Client: The target is a cold shock domain-containing protein, with this sequence: MPQGKIKKLTDKGFGFIETETGDLFFHLSAIRDGSFEQLYEGQTVEFESGQGPKGPRAEWVKAVD

The starting minibinder has this sequence: LEELRELLKRVFKRYGILDVVVYKNGNWVYIGMEAKSLRAAEFTERRIREIFRNAGYGDKVFFSIFRSGEKPHLLVQVNASSEEVFNIIFSAN

Modelled complex:
Amino acid sequence: MPQGKIKKLTDKGFGFIETETGDLFFHLSAIRDGSFEQLYEGQTVEFESGQGPKGPRAEWVKAVD
Amino acid sequence: LEELRELLKRVFKRYGILDVVVYKNGNWVYIGMEAKSLRAAEFTERRIREIFRNAGYGDKVFFSIFRSGEKPHLLVQVNASSEEVFNIIFSAN
């Protein structure tokens, strides 16, 4: 399971995860087992990267713990 | 990016856009817009789509409308540099 740290959370419902290969965009709709409001910068998350029709993104994001 | 954010706020304020954030990552620009209403978000999407289509970038711009909190939001994702995005918006307005 790839893990990364939340690098940026915008107040517009999207953010970026710092990964080994660079920063990865995620939209609030990709969050599992929680909500966007429960996330914080620096938090460790599990994720799956992918290529959606609108470019590269995390297909899902889940807080670790 | 601050110049682009300020341009977008100035241009789209009359459409009912309340706030704008801009980020870039790799070859993509991510523009988040808080709108006063769903209609405001929809009108802004149509105008931005027209602007980028007229500039020949129709296949490089993507949109999502969703709620975050109580307000509708428009996310615009552009597969272009922030300088290209700035010039395209500036030239149309």

Consultant: All structures and binding effects here are computed rather than measured, so read them as predictions.

Client: The first step swaps binder Tyr23 for glutamate. What does Tyr23Glu do?

Consultant: It is expected to enhance affinity. Tyr23, on the binder's first strand, lies against target Lys8, Thr10, Phe14 and Phe16. Glutamate keeps those neighbors and adds a salt bridge to Lys8, while binder Val21 gains contact with target Thr10. The pairing of opposite charges probably explains the benefit. Glu23 joins the parent sequence, the best design so far, on which each new swap is made.

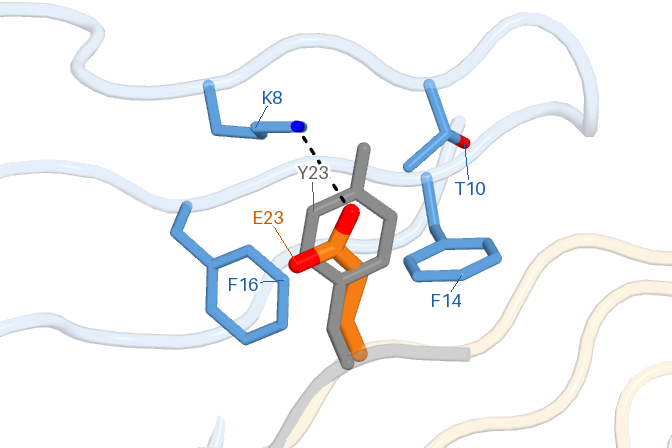
Tyr23Glu, with the old side chain in gray, the new one in orange, and target Lys8, Thr10, Phe14 and Phe16 in blue. In every panel, a dashed line is a polar contact in that particular model; a bond that most other predictions lack is treated as absent in the text.

Client: What about Ser64Thr, on the binder's third strand?

Consultant: That gives a better predicted binder. Serine and threonine both hydrogen bond to target Lys54, so the contacts don't explain the difference. Threonine's branched side chain generally suits strands and may steady this one. Thr64 is carried forward.

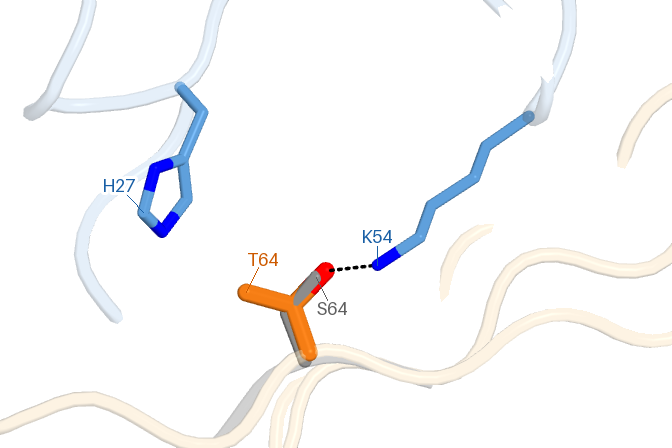
Ser64Thr, shown with target His27 and Lys54.

Client: How does Asn25Ala fare, back on the first strand?

Consultant: Predicted binding is about the same. Binder Asn25 touches target Phe16 and Asp23 and hydrogen bonds to the Asp23 backbone. Alanine loses the bond but still touches both residues. The bond may be worth little because water can satisfy the same groups. The parent sequence keeps Asn25.

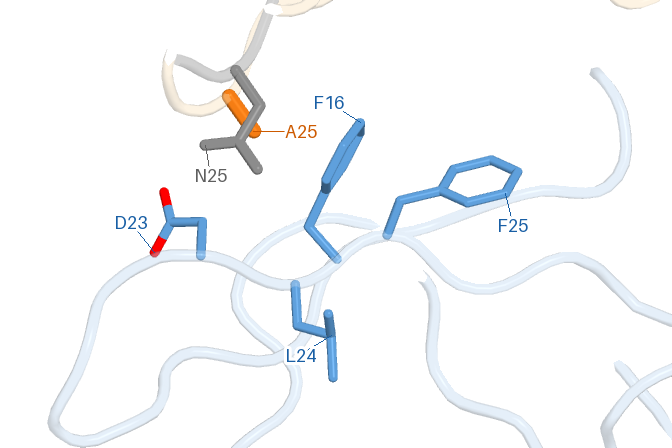
Asn25Ala beside target Phe16, Asp23, Leu24 and Phe25.

Client: The next step is Tyr30Leu, on the binder's second strand. What happens?

Consultant: Predicted binding is greatly reduced. Tyr30 rests on an aromatic patch formed by target Phe14, Phe16 and Phe25. Leucine reaches the same residues, but probably fits their rings less well than a broad, flat side chain does. Binder Asn25 also loses its contact and hydrogen bond with target Asp23. Tyr30 stays.

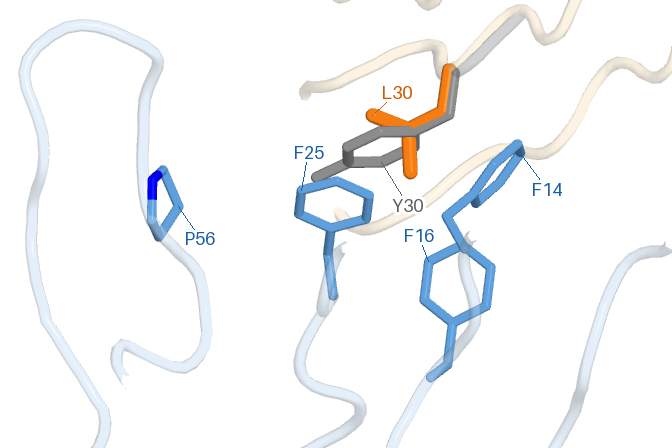
Tyr30Leu with target Phe14, Phe16, Phe25 and Pro56.

Client: And Tyr30Arg at the same position?

Consultant: This is a far poorer predicted binder than the parent sequence. The variant cannot be placed reliably on the target, so there are no new contacts to interpret. A plausible reading is that the phenylalanine patch under Tyr30 is a poor home for a flexible, charged side chain. The swap is dropped.

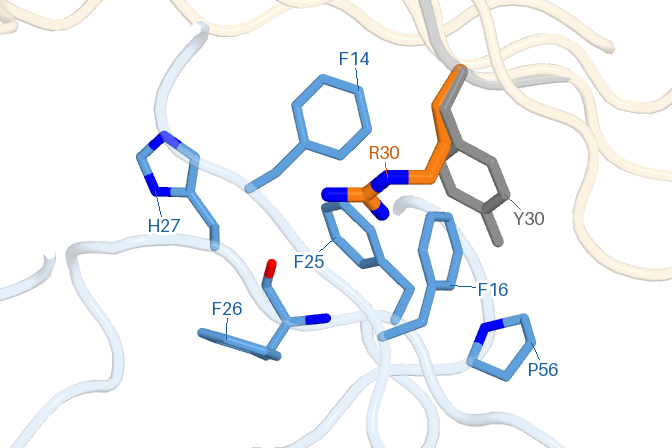
Tyr30Arg laid onto the parent sequence's pose, with target Phe14, Phe16, Phe25 and His27 among the residues drawn.

Client: What does Phe62His do on the third strand?

Consultant: It leaves predicted binding essentially unchanged. Binder Phe62 leans against target Lys54, and histidine does likewise. The smaller, more polar ring seems adequate for that contact but offers no clear advantage, so Phe62 remains.

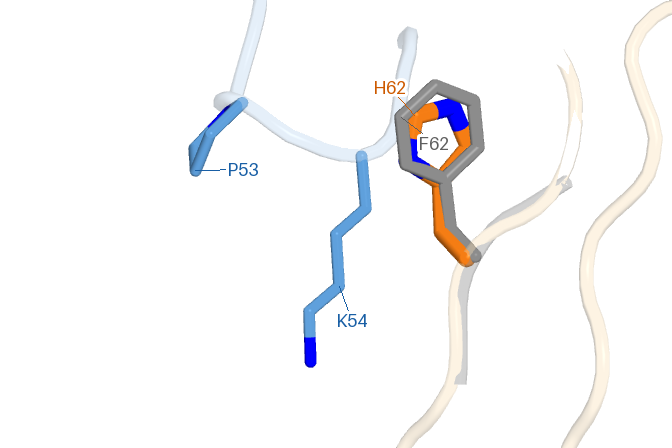
Phe62His near target Pro53 and Lys54.

Client: On the binder's fourth strand, how does Gln77Phe turn out?

Consultant: It is expected to reduce affinity. Gln77 touches target Phe25 and hydrogen bonds to the backbone of target Lys54. Phenylalanine contacts both residues but cannot make that bond, and may leave a polar backbone group covered without a partner. The parent sequence retains Gln77.

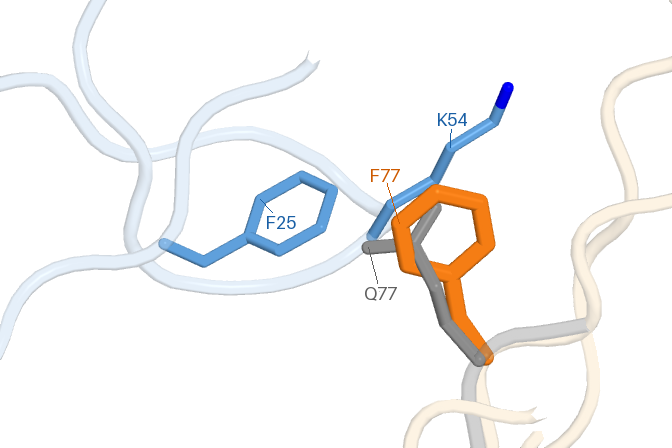
Gln77Phe with target Phe25 and Lys54.

Client: What about Leu75Trp, along the same strand?

Consultant: Predicted binding falls sharply. Binder Leu75 sits against target Phe14 and Phe25. Tryptophan keeps Phe14, reaches target Gly13 and His27, and hydrogen bonds to the backbone of target Lys12, but it gives up Phe25. Elsewhere, binder Val21 loses target Phe14, and binder Phe66 loses target Gly13. The bulky ring appears to disturb the surrounding fit at a cost its new contacts cannot repay. Leu75 is kept.

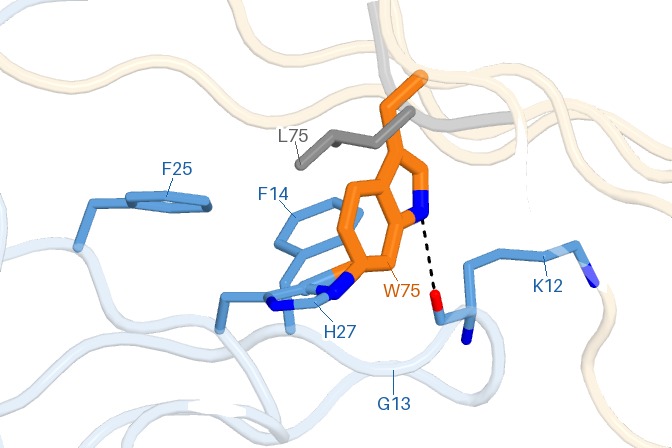
Leu75Trp among target Lys12, Gly13, Phe14, Phe25 and His27.

Client: How does Ser68Phe, on the third strand, compare?

Consultant: Predicted binding is improved. Binder Ser68 only grazes target Leu28 and Glu37. Phenylalanine spans from the target's loop residues Asp11, Lys12 and Gly13 to its helical residues Leu28 and Phe36. The ring probably fills space that serine leaves open and covers hydrophobic surface there. Phe68 enters the parent sequence alongside Glu23 and Thr64.

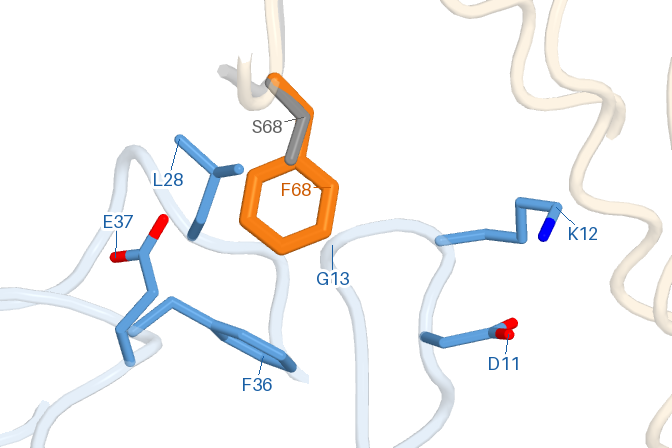
Ser68Phe with target Asp11, Lys12, Gly13, Leu28, Phe36 and Glu37.

Client: With Phe68 in place, what does Tyr30Leu do?

Consultant: It again makes a poorer predicted binder, though the drop is less severe than before. Leucine still meets target Phe14, Phe16 and Phe25, as tyrosine does, and binder Asn25 again loses its packing against target Asp23. Touching the same residues evidently need not mean fitting them equally well. Tyr30 stays.

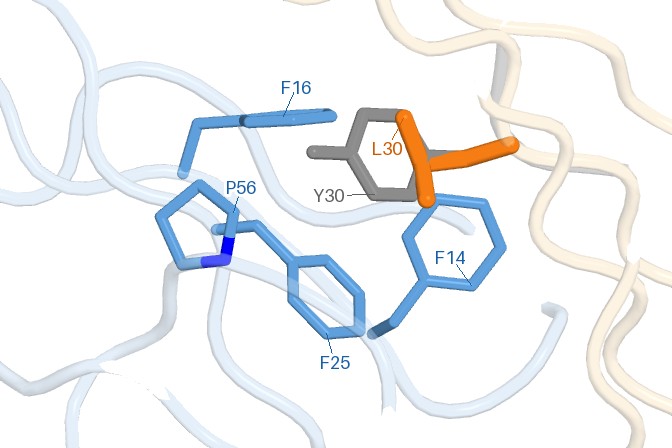
Tyr30Leu in the Phe68 background, with target Phe14, Phe16, Phe25 and Pro56.

Client: What is the effect of Phe68Tyr?

Consultant: Expected affinity holds about level. Both rings contact target Asp11, Lys12, Gly13, Leu28 and Phe36, and the added hydroxyl makes no new hydrogen bond to the target. That suggests the ring itself does the work. The parent sequence keeps Phe68.

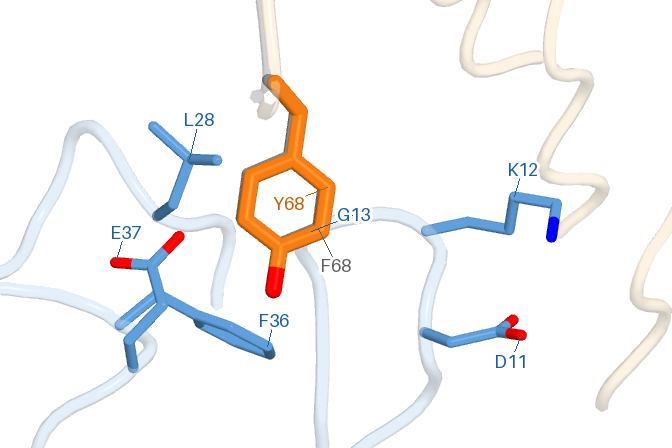
Phe68Tyr beside target Asp11, Lys12, Gly13, Leu28, Phe36 and Glu37.

Client: And Glu34Asp, on the binder's second strand?

Consultant: There is no real change in predicted binding. In the current parent sequence, Glu34 touches target Lys12 without the salt bridge it has in the starting design. The shorter aspartate makes both the contact and the bridge. Perhaps that adds little because binder Asp19 already pairs with the same lysine. Glu34 remains.

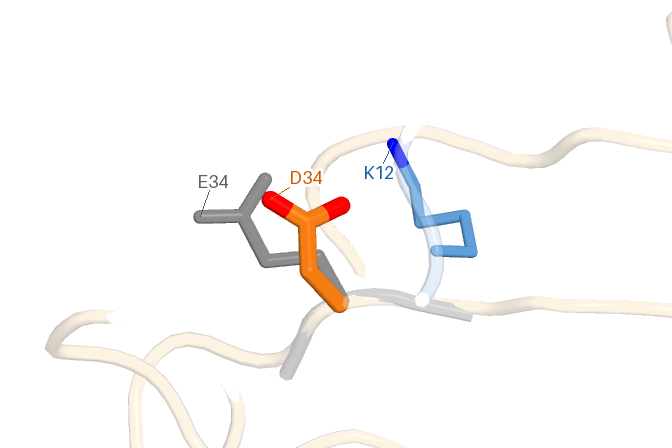
Glu34Asp next to target Lys12.

Client: The next step is Phe66Leu, on the third strand. How does it fare?

Consultant: It is expected to reduce affinity greatly. Binder Phe66 lies against target His27 and Leu28, and leucine keeps both while adding target Gly13. Binder Phe62 gains target Pro53 and binder Leu75 gains His27, but binder Val21 loses target Phe14. These shifts hint that the interface settles differently without the ring, although the contacts alone don't account for so large a loss. Phe66 is retained.

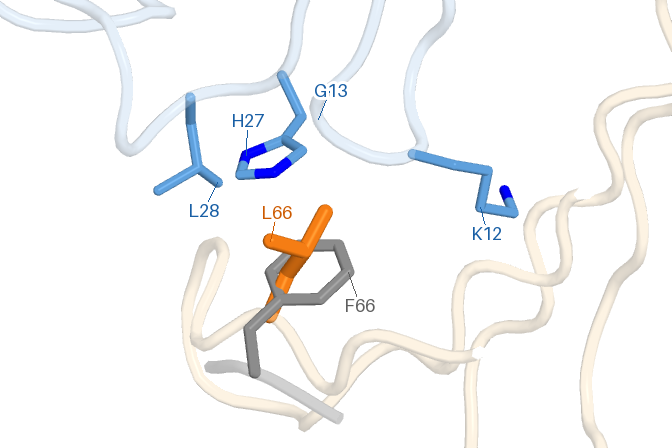
Phe66Leu with target Lys12, Gly13, His27 and Leu28.

Client: What does Asn25Ala do in the current parent sequence?

Consultant: Predicted binding is once more about unchanged. Alanine preserves the contacts with target Phe16 and Asp23 and gives up the hydrogen bond to the Asp23 backbone. Seeing this both with and without binder Phe68 strengthens the inference that the bond is dispensable. With nothing gained, Asn25 stays.

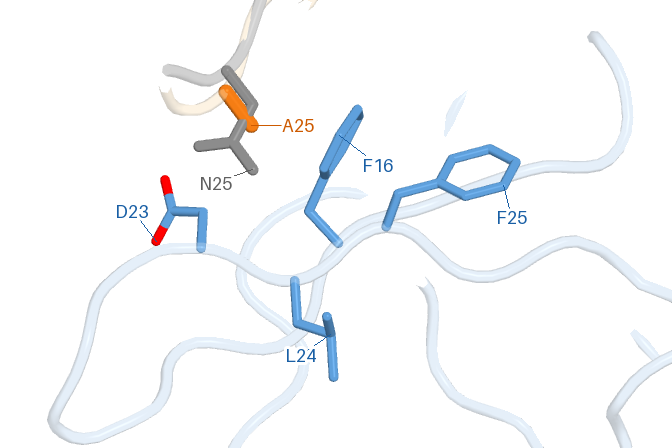
Asn25Ala in the Phe68 background, with target Phe16, Asp23, Leu24 and Phe25.

Client: How about Phe66Gln?

Consultant: That variant is a poorer predicted binder. Glutamine meets target His27 and Leu28 just as phenylalanine does, and binder Leu75 picks up His27. A polar amide probably covers this surface less well than an aromatic ring. The penalty is smaller than with leucine, so hydrophobicity alone cannot be what the site needs, and the amide's flat shape may partly stand in for the ring. The swap is not kept.

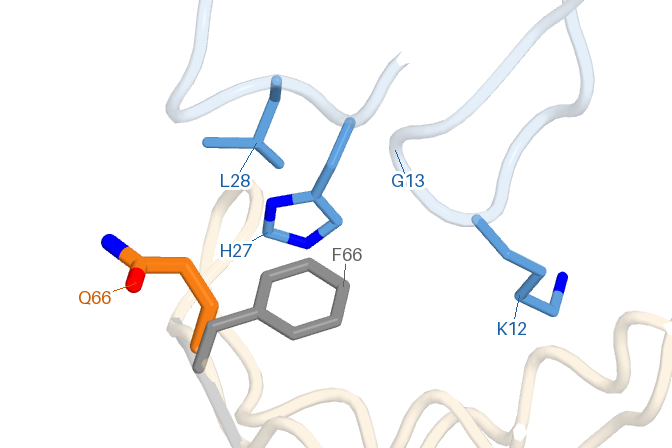
Phe66Gln near target Lys12, Gly13, His27 and Leu28.

Client: And Phe66Val?

Consultant: Predicted binding is strongly reduced. Valine also keeps target His27 and Leu28, and binder Leu75 again gains His27, but binder Val21 loses target Phe14. That loss occurs with leucine and valine and not with glutamine, which matches the sizes of the penalties without proving a cause. A short, branched side chain seems unable to replace the ring's reach and flat face. Phe66 stays.

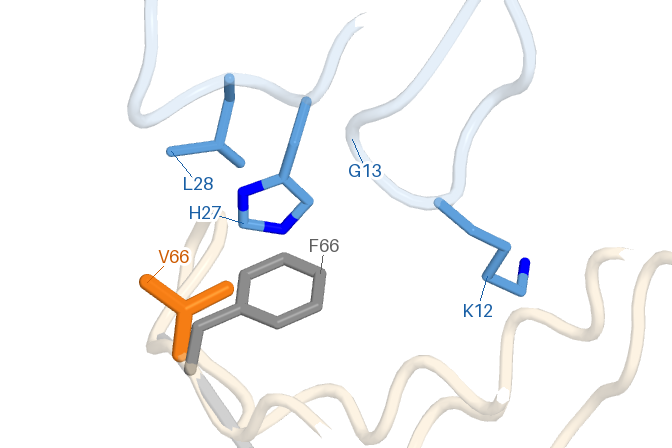
Phe66Val alongside target Lys12, Gly13, His27 and Leu28.

Client: Which design comes out best overall?

Consultant: The one carrying Tyr23Glu, Ser64Thr and Ser68Phe. It is a far better predicted binder than the starting design, and its interface is modeled with confidence. Its sequence is: LEELRELLKRVFKRYGILDVVVEKNGNWVYIGMEAKSLRAAEFTERRIREIFRNAGYGDKVFFTIFRFGEKPHLLVQVNASSEEVFNIIFSAN

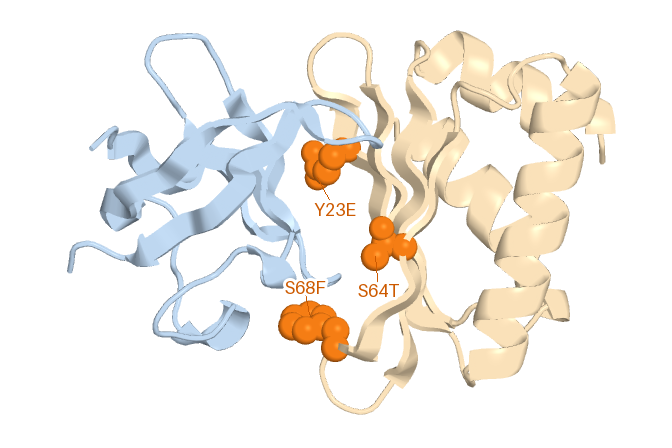
The whole final complex, with the target in pale blue, the binder in pale orange and the side chains that differ from the start as orange spheres.

Client: So what does this target want from a binder?

Consultant: The predictions favor a face of strands that lays well-fitted side chains over the target's exposed aromatic and hydrophobic residues. Binder position 30 favors tyrosine against target Phe14, Phe16 and Phe25, with a modestly sized leucine at binder position 75 sharing that patch. Position 66 favors phenylalanine against target His27 and Leu28. Position 68 favors phenylalanine or tyrosine, reaching from the target loop around Lys12 to Leu28 and Phe36.

Around those contacts, predicted binding benefits from glutamate at binder position 23, opposite target Lys8, and threonine at position 64, hydrogen bonded to target Lys54. Binder positions 25, 34 and 62 tolerate alanine, aspartate and histidine, respectively.

The predictions argue against replacing the rings at binder positions 30 and 66 with nonaromatic side chains, enlarging Leu75 to tryptophan, or trading Gln77 for phenylalanine. They favor a new ring where a small residue leaves target surface uncovered, and extra contacts appear to help only when the surrounding fit is preserved.